Interviewer: The target is a bacterial Roadblock/LAMTOR2 domain-containing protein, and its site combines loops, helices and a little strand. The binder is an antibody Fv.

Target sequence: MLQAITKILNNLRSVDGVQACVVVDRDGLLIAKEESTEMNNAEELASLFARAIHSFERSTKTGLKGENIQQLIIERQGDEKLIMSVSSLFILAVMARSNINLGLLRIEMKETIRLLTPLLES

Starting binder: VH: EVQLVQSGAEVKKPGSSVKVSCKASGGNFNLLRISWVRQAPGQGLEWMGVIIPLIDRTNYAQKFQGRVTITADESTSTAYMELSSLRSEDTAVYYCARGHVTRSPFDYWGQGTLVTVSS VL: NFMLTQPHSVSESPGKTVTISCTRSSGDIDDTSIQWYQQRPGSAPTTVIYENDKRPSGVPDRFSGSIDSSSNSASLTISGLKTEDEADYYCQSRDGSTLYYVFGGGTKLTVL

Backbone model:
């Protein structure tokens, strides 16, 4: 089970410009990761990703009347983007270089969610 | 279809140990989070610890660290909680509760197991 | 680590509305989702609210959950109270990236 999940993540990680990808439960538990270089703080980042999603979902319900967030993109100083896609079961997050092809990445992340969902659904 | 069935009530002496079983049916056992929660007479719910077989992870409440061991047997879909060095204060109903690794942590509860610690 | 504080008891008449509070002692109530459980005497708990405000199948819509960031609290609201709602109610959350689950102290609801 976990080996199948990490194999699917490794395909996403191989997209040019992707530095790391993680699967996180809706409350911040790190389920799986794949990385080009070792991350020392993956569990801490997983918690931060979930908290960011929780915070923005509350804010958009209040101000934007009720639609759930499907994706959150954060561009950071130092040539880094954080892309988080939210499903009903988990959060898929990618850390990438700023020059990444976002169109291609979104397609690959959507496919990754499609492949992961039956493994984590039952 | 989903069921958590616990072992029967036990009477124990102070200083001994108890091991309570929880057989989970329905769904994929590896994708479960299985927690143990106890309730002393007239008291609230007290979380003791959790096991997540998928990522081979356990965690215990600090109060029980060193006295509790939570294990799981995938082949029988059964989780176990062992509490050692029992005291009269450990008299309680012990529940197992399950969630899913990607969902809420306590979707279903076992029937409870009364453990009485007395001389 | 943090505590979830609930009132020890609340009471209200049938047909009325009651709100049970759940206040987090440190850290942000928004860090993780809040669940609510109902426990009738002699029975195991059952879920009435999960993920802050969602109801499991079979739970009446007169049960609702909410979050108030300014008071760092969650609330369970039960409208149209029925005598069958008399039970103990517990809130629950998780401590961030850790696997530490925290229950509130519980609230005894009496319907008079």
């Amino acid at each position: 089970m976990l080996q199948a999940i990490t194999k699917i993540l490794n395909n996403l990680r191989s997209v040019d410009g992707v530095q790391a990808c993680v699967v996180v439960d809706r409350d911040g538990l790190l389920i799986a990761k794949e990385e080009s270089t070792e991350m020392n703080n993956a569990e801490e980042l997983a918690s931060l990703f979930a908290r960011a999603i929780h915070s923005f979902e509350r804010s958009t319900k209040t101000g934007l009347k009720g639609e759930n967030i499907q994706q959150l993109i954060i561009e950071r100083q130092g040539d880094e983007k954080l892309i988080m896609s939210v499903s009903s079961l988990f959060i898929l997050a990618v850390m990438a270089r700023s020059n990444i092809n976002l169109g291609l990445l979104r397609i690959e992340m959507k496919e990754t969610i499609r492949l992961l969902t039956p493994l984590l659904e039952s | 279809e989903v069921q958590l069935v616990q072992s029967g009530a036990e009477v124990k002496k102070p200083g001994s140990s108890v091991k309570v079983s929880c057989k989970a049916s329905g769904g994929n056992f590896n994708l479960l989070r299985i927690s143990w929660v106890r309730q002393a007479p007239g008291q609230g719910l007290e979380w003791m610890g959790v096991i997540i077989p998928l990522i081979d992870r356990t965690n215990y409440a600090q109060k029980f660290q060193g006295r509790v061991t939570i294990t799981a047997d995938e082949s029988t879909s059964t989780a176990y909680m062992e509490l050692s060095s029992l005291r009269s204060e450990d008299t309680a109903v012990y529940y197992c509760a399950r969630g899913h690794v990607t969902r809420s942590p306590f979707d279903y509860w076992g029937q409870g197991t009364l453990v009485t610690v007395s001389s | 680590n943090f505590m979830l504080t609930q009132p020890h008891s609340v009471s209200e008449s049938p047909g009325k509305t009651v709100t049970i509070s759940c206040t987090r002692s440190s850290g942000d109530i928004d860090d993780t989702s809040i669940q609510w459980y109902q426990q009738r005497p002699g029975s195991a708990p059952t879920t009435v609210i999960y993920e802050n405000d969602k109801r499991p199948s079979g739970v009446p819509d007169r049960f609702s959950g909410s979050i108030d960031s300014s008071s760092n609290s969650a609330s369970l609201t039960i409208s149209g109270l029925k005598t069958e709602d008399e039970a103990d109610y517990y809130c629950q959350s998780r401590d961030g990236s850790t696997l530490y689950y925290v229950f509130g102290g519980g609230t005894k609801l009496t319907v008079l």

Designer: All structures and binding outcomes here are predictions from modelling, not measurements. Binder residues carry HC or LC for heavy or light chain, numbered sequentially along each; unprefixed residues are the target's.

Interviewer: LC Ser97 rests against Ser47. True or false: LC Ser97Thr strengthens predicted binding.

Designer: True, it improves, and this becomes the current lead. Threonine only grazes Ser47, so the contacts don't explain the gain.

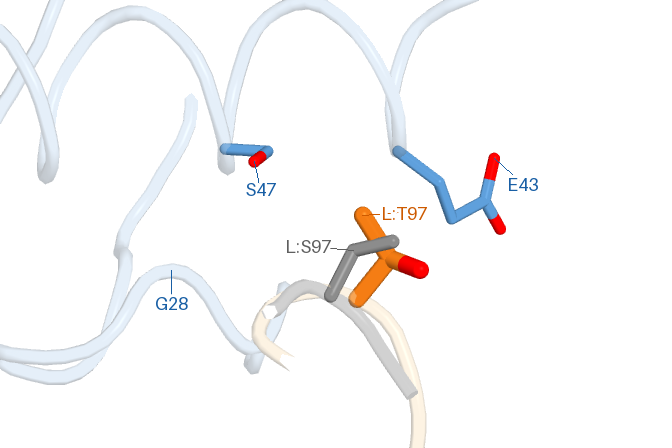
LC Ser97Thr, with the old side chain gray, the new one orange, and target Gly28, Glu43 and Ser47 blue. Here and below, any dashes link polar atoms that lie close in one sampled model; the discussion ignores those that don't recur across predictions.

Interviewer: HC Ser104 hydrogen-bonds to Asp27. Is the HC Ser104Lys variant expected to bind worse?

Designer: Yes, worse. Lysine finds no lasting contact, although HC Val101 gains Ile31. A short hydroxyl probably fits Asp27 better than a long, charged chain.

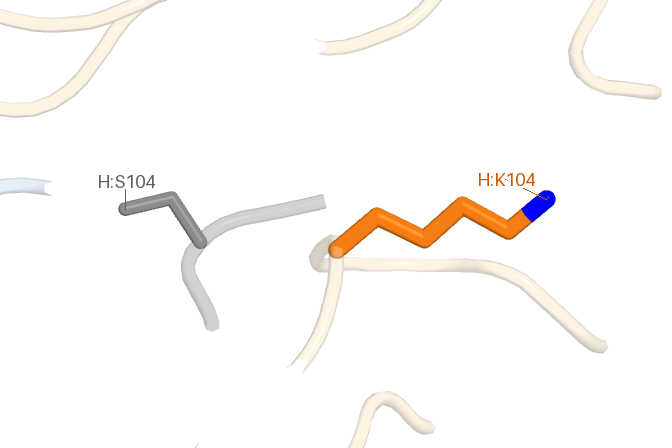
HC Ser104Lys, with the old binder laid onto the new pose.

Interviewer: HC Val101 brushes Asp25, Ile31 and Leu120. LC Arg94 salt-bridges Asp25 and lies against Asp27, hydrogen-bonding its backbone. What do HC Val101Lys and LC Arg94His together do to predicted affinity?

Designer: They lower it. Lysine only skims Asp27, and histidine holds no stable contact. The pose shifts: HC Thr102 trades Leu89 for Asp25 and Asp27, while HC His100 and HC Ser104 lose hydrogen bonds. Neither change can be blamed alone.

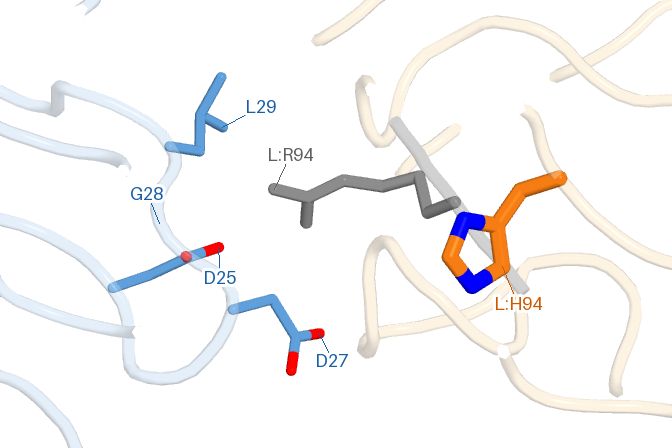
LC Arg94His with target Asp25, Asp27 and Leu29.

Interviewer: LC Leu99 sits against Leu29. Following LC Leu99Phe, how does binding compare with the current lead?

Designer: It is predicted to be far worse. No reliable pose emerges, so crowding by the rigid ring is only a guess.

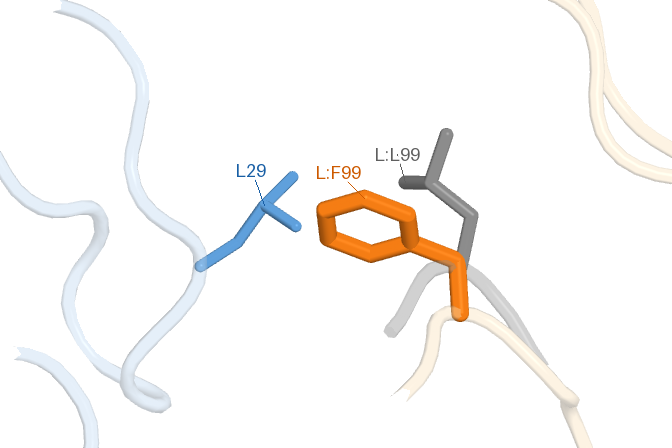
LC Leu99Phe laid onto the earlier design's pose, beside target Leu29.

Interviewer: HC Leu31 touches Met1 and Leu120. True or false: HC Leu31Ile strengthens binding.

Designer: False; predicted binding is essentially unchanged, and the current lead stays. Isoleucine meets Leu120 and Ser122, suggesting that a similarly sized aliphatic residue serves equally well.

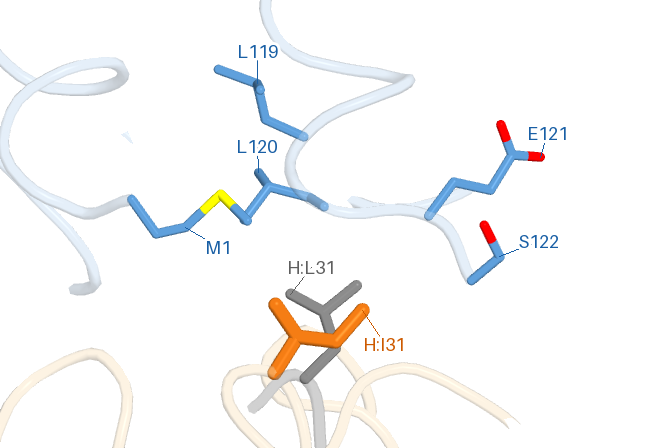
HC Leu31Ile with target Met1, Leu120 and Ser122.

Interviewer: LC Gly96 lightly touches Asp27 and Gly28. Is the LC Gly96Ser variant going to bind worse?

Designer: Yes, worse, by prediction. Serine contacts Arg51, and its backbone hydrogen-bonds to Ser47. Despite further gains elsewhere, HC Leu54 loses Met1, HC Ile55 loses Ile31, and HC Ser104 loses its Asp27 bond. Accommodating a side chain here may disturb the wider fit.

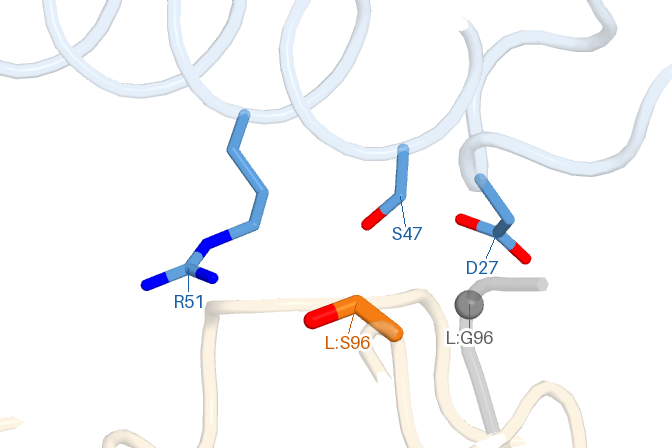
LC Gly96Ser with target Asp27, Ser47 and Arg51.

Interviewer: Back to HC Leu31, against Met1 and Leu120. What does HC Leu31Tyr do to computed affinity?

Designer: It lowers it. Tyrosine keeps Met1 but exchanges Leu120 for Leu119, and LC Asp31 stops packing against Arg51. The ring may be too bulky to sit where leucine and isoleucine do.

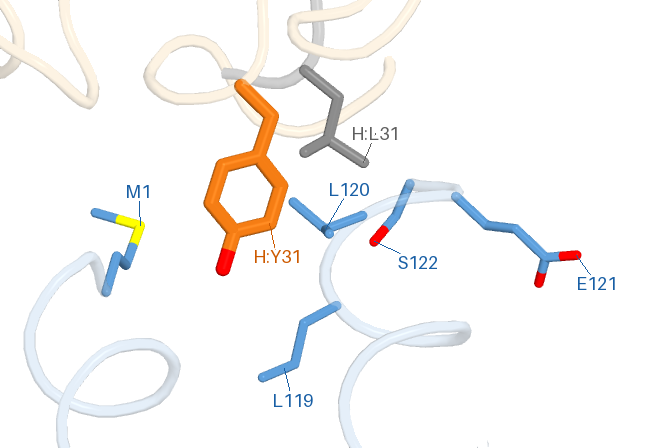
HC Leu31Tyr with target Met1, Leu119 and Leu120.

Interviewer: LC Asp31 leans on Arg51, and LC Thr97 grazes Ser47. Following LC Asp31Ser and LC Thr97Ser, how does the binder compare with the current lead?

Designer: It is predicted to bind comparably, and the pair isn't kept. LC Ser31 just reaches His54, while LC Ser97 skims Asp27, Gly28, Leu29 and Ser47. The Arg51 contact looks dispensable, though the changes could mask each other.

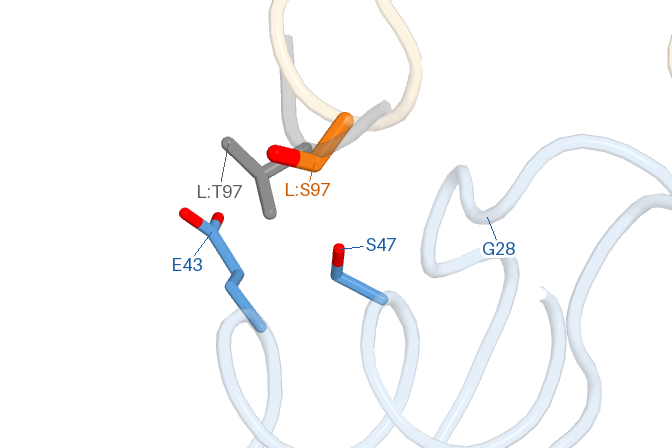
LC Thr97Ser with target Gly28, Glu43 and Ser47.

Interviewer: HC Arg103 brushes Asp25 and Leu89, and LC Leu99 meets Leu29. True or false: HC Arg103Glu with LC Leu99Phe strengthens binding.

Designer: False; predicted binding gets far weaker. Glutamate has no persistent partner, while phenylalanine still touches Leu29. Phenylalanine alone is already very costly, so the charge reversal's share is unclear.

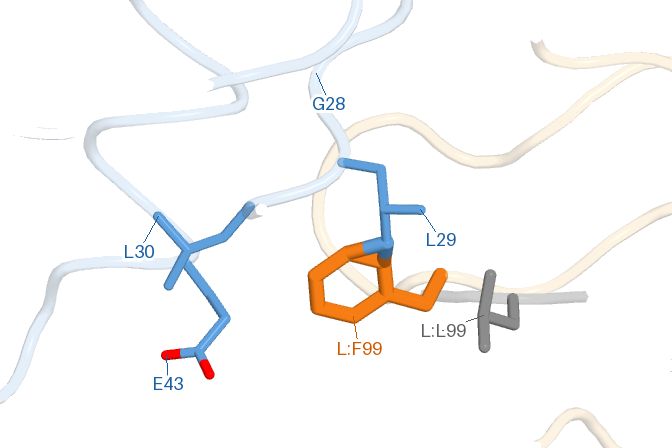
LC Leu99Phe with target Leu29, Leu30 and Glu43.

Interviewer: HC Pro105 has no regular target contact, and LC Thr97 grazes Ser47. Is the variant with HC Pro105His and LC Thr97Ser expected to bind worse?

Designer: No, better, and it becomes the current lead. The restored serine touches Glu43, while histidine makes no sustained contact. Only HC Pro105His now separates this design from the start, which points to that change, perhaps acting through loop shape.

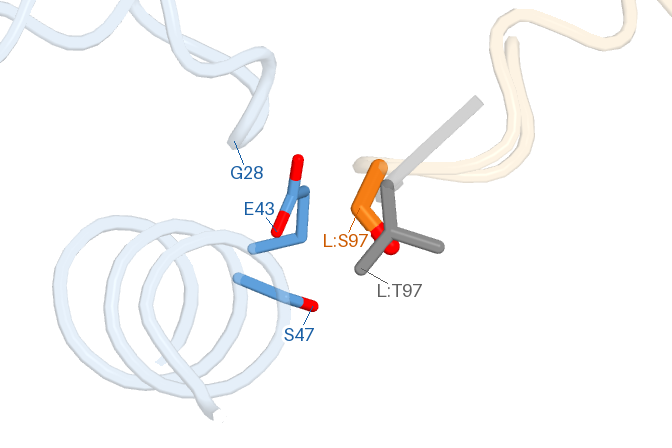
LC Thr97Ser beside target Gly28, Glu43 and Ser47.

Interviewer: HC Leu54 nestles against Met1 and Leu2. What does HC Leu54Gln do to predicted affinity?

Designer: It lowers it sharply. Glutamine keeps only Met1, and LC Ser97 loses Glu43. A polar amide probably suits this hydrophobic patch poorly.

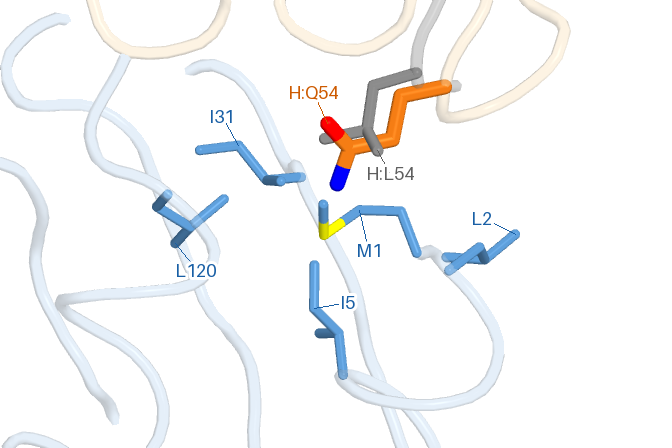
HC Leu54Gln with target Met1, Leu2 and Ile5.

Interviewer: HC Gly27 has no stable target contact, while HC Leu54 covers Met1 and Leu2. Following HC Gly27Ala and HC Leu54Ile, how does binding compare with the current lead?

Designer: It is modelled as worse. Isoleucine retains only Leu2, and LC Ser97 again loses Glu43. Branching nearer the backbone may spoil the fit, but the alanine could also contribute.

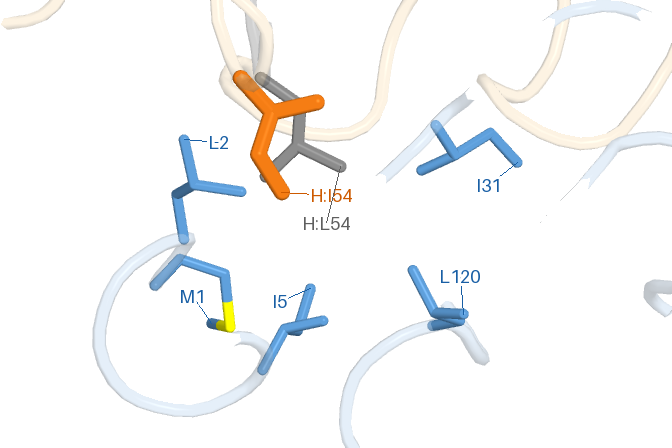
HC Leu54Ile with target Met1, Leu2 and Ile5.

Interviewer: LC Arg94 salt-bridges Asp25, touches Asp27 and hydrogen-bonds its backbone. True or false: LC Arg94Phe strengthens binding.

Designer: True, predicted binding improves, making this the current lead. The ring lies against Asp27 and Leu29. HC Ile52 gains Leu29, LC Ile67 gains Arg58, and LC Gly96 bonds backbone to backbone with Asp27. Meanwhile LC Thr32, LC Ser97 and LC Leu99 lose their packing. A snugger fit around this target loop plausibly outweighs the lost salt bridge.

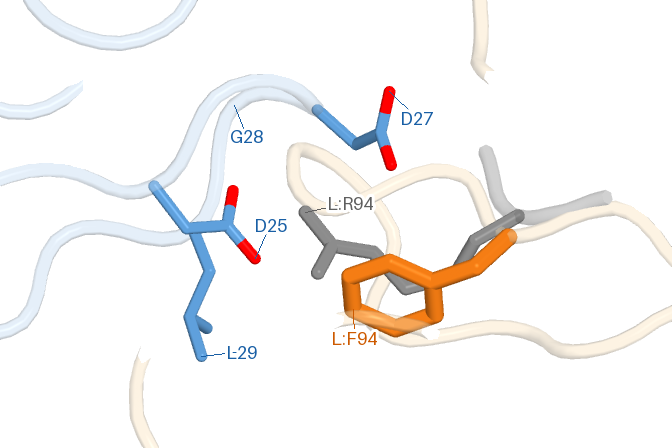
LC Arg94Phe with target Asp25, Asp27 and Leu29.

Interviewer: HC Thr102 contacts Ile31 and Leu89, hydrogen-bonding the latter's backbone. Is the HC Thr102Trp variant predicted to bind worse?

Designer: Yes, worse. Tryptophan touches Leu89 and Leu120 but gives up Ile31 and the hydrogen bond. HC Ile52 loses Leu29, and HC His100 loses its bond to the Leu120 backbone. The large ring probably displaces neighbouring contacts.

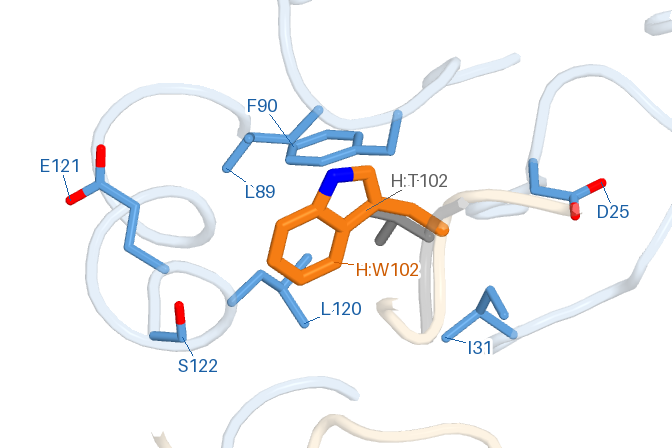
HC Thr102Trp with target Ile31, Leu89 and Leu120.

Interviewer: Which design ranks best overall?

Designer: The one carrying HC Pro105His and LC Arg94Phe, with LC Ser97 restored. It is predicted to bind far better than the start, with a confidently modelled interface.

Its sequence: VH: EVQLVQSGAEVKKPGSSVKVSCKASGGNFNLLRISWVRQAPGQGLEWMGVIIPLIDRTNYAQKFQGRVTITADESTSTAYMELSSLRSEDTAVYYCARGHVTRSHFDYWGQGTLVTVSS VL: NFMLTQPHSVSESPGKTVTISCTRSSGDIDDTSIQWYQQRPGSAPTTVIYENDKRPSGVPDRFSGSIDSSSNSASLTISGLKTEDEADYYCQSFDGSTLYYVFGGGTKLTVL

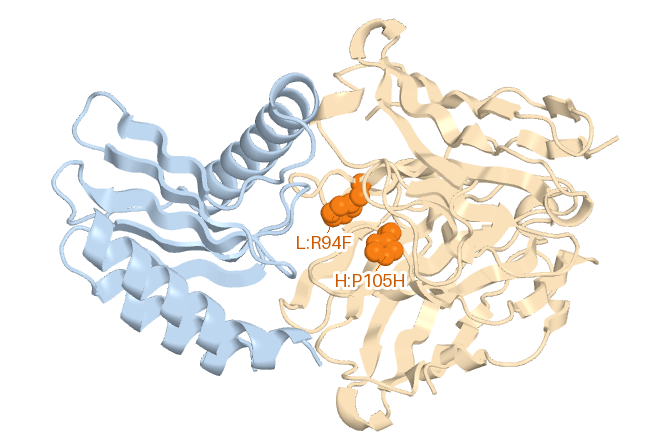
The final complex, target pale blue and binder pale orange, with side chains differing from the start as orange spheres.

Interviewer: What does this target want from a binder?

Designer: The predictions favor well-fitted hydrophobic side chains: HC Leu54 on Met1 and Leu2, leucine or isoleucine at HC 31 beside Leu120, and LC Phe94 over Asp27 and Leu29. They also favor small hydrogen-bonding residues, HC Thr102 at Leu89 and HC Ser104 at Asp27, plus histidine over proline at HC 105. LC Asp30, LC Asp31 and LC Asp53 pair with Arg58, Arg51 and Lys61, though no variant shows these salt bridges to be essential.

The predictions disfavor aromatic replacements at HC 31, HC 102 and LC 99, glutamine at HC 54, lysine at HC 104, and serine in place of LC Gly96.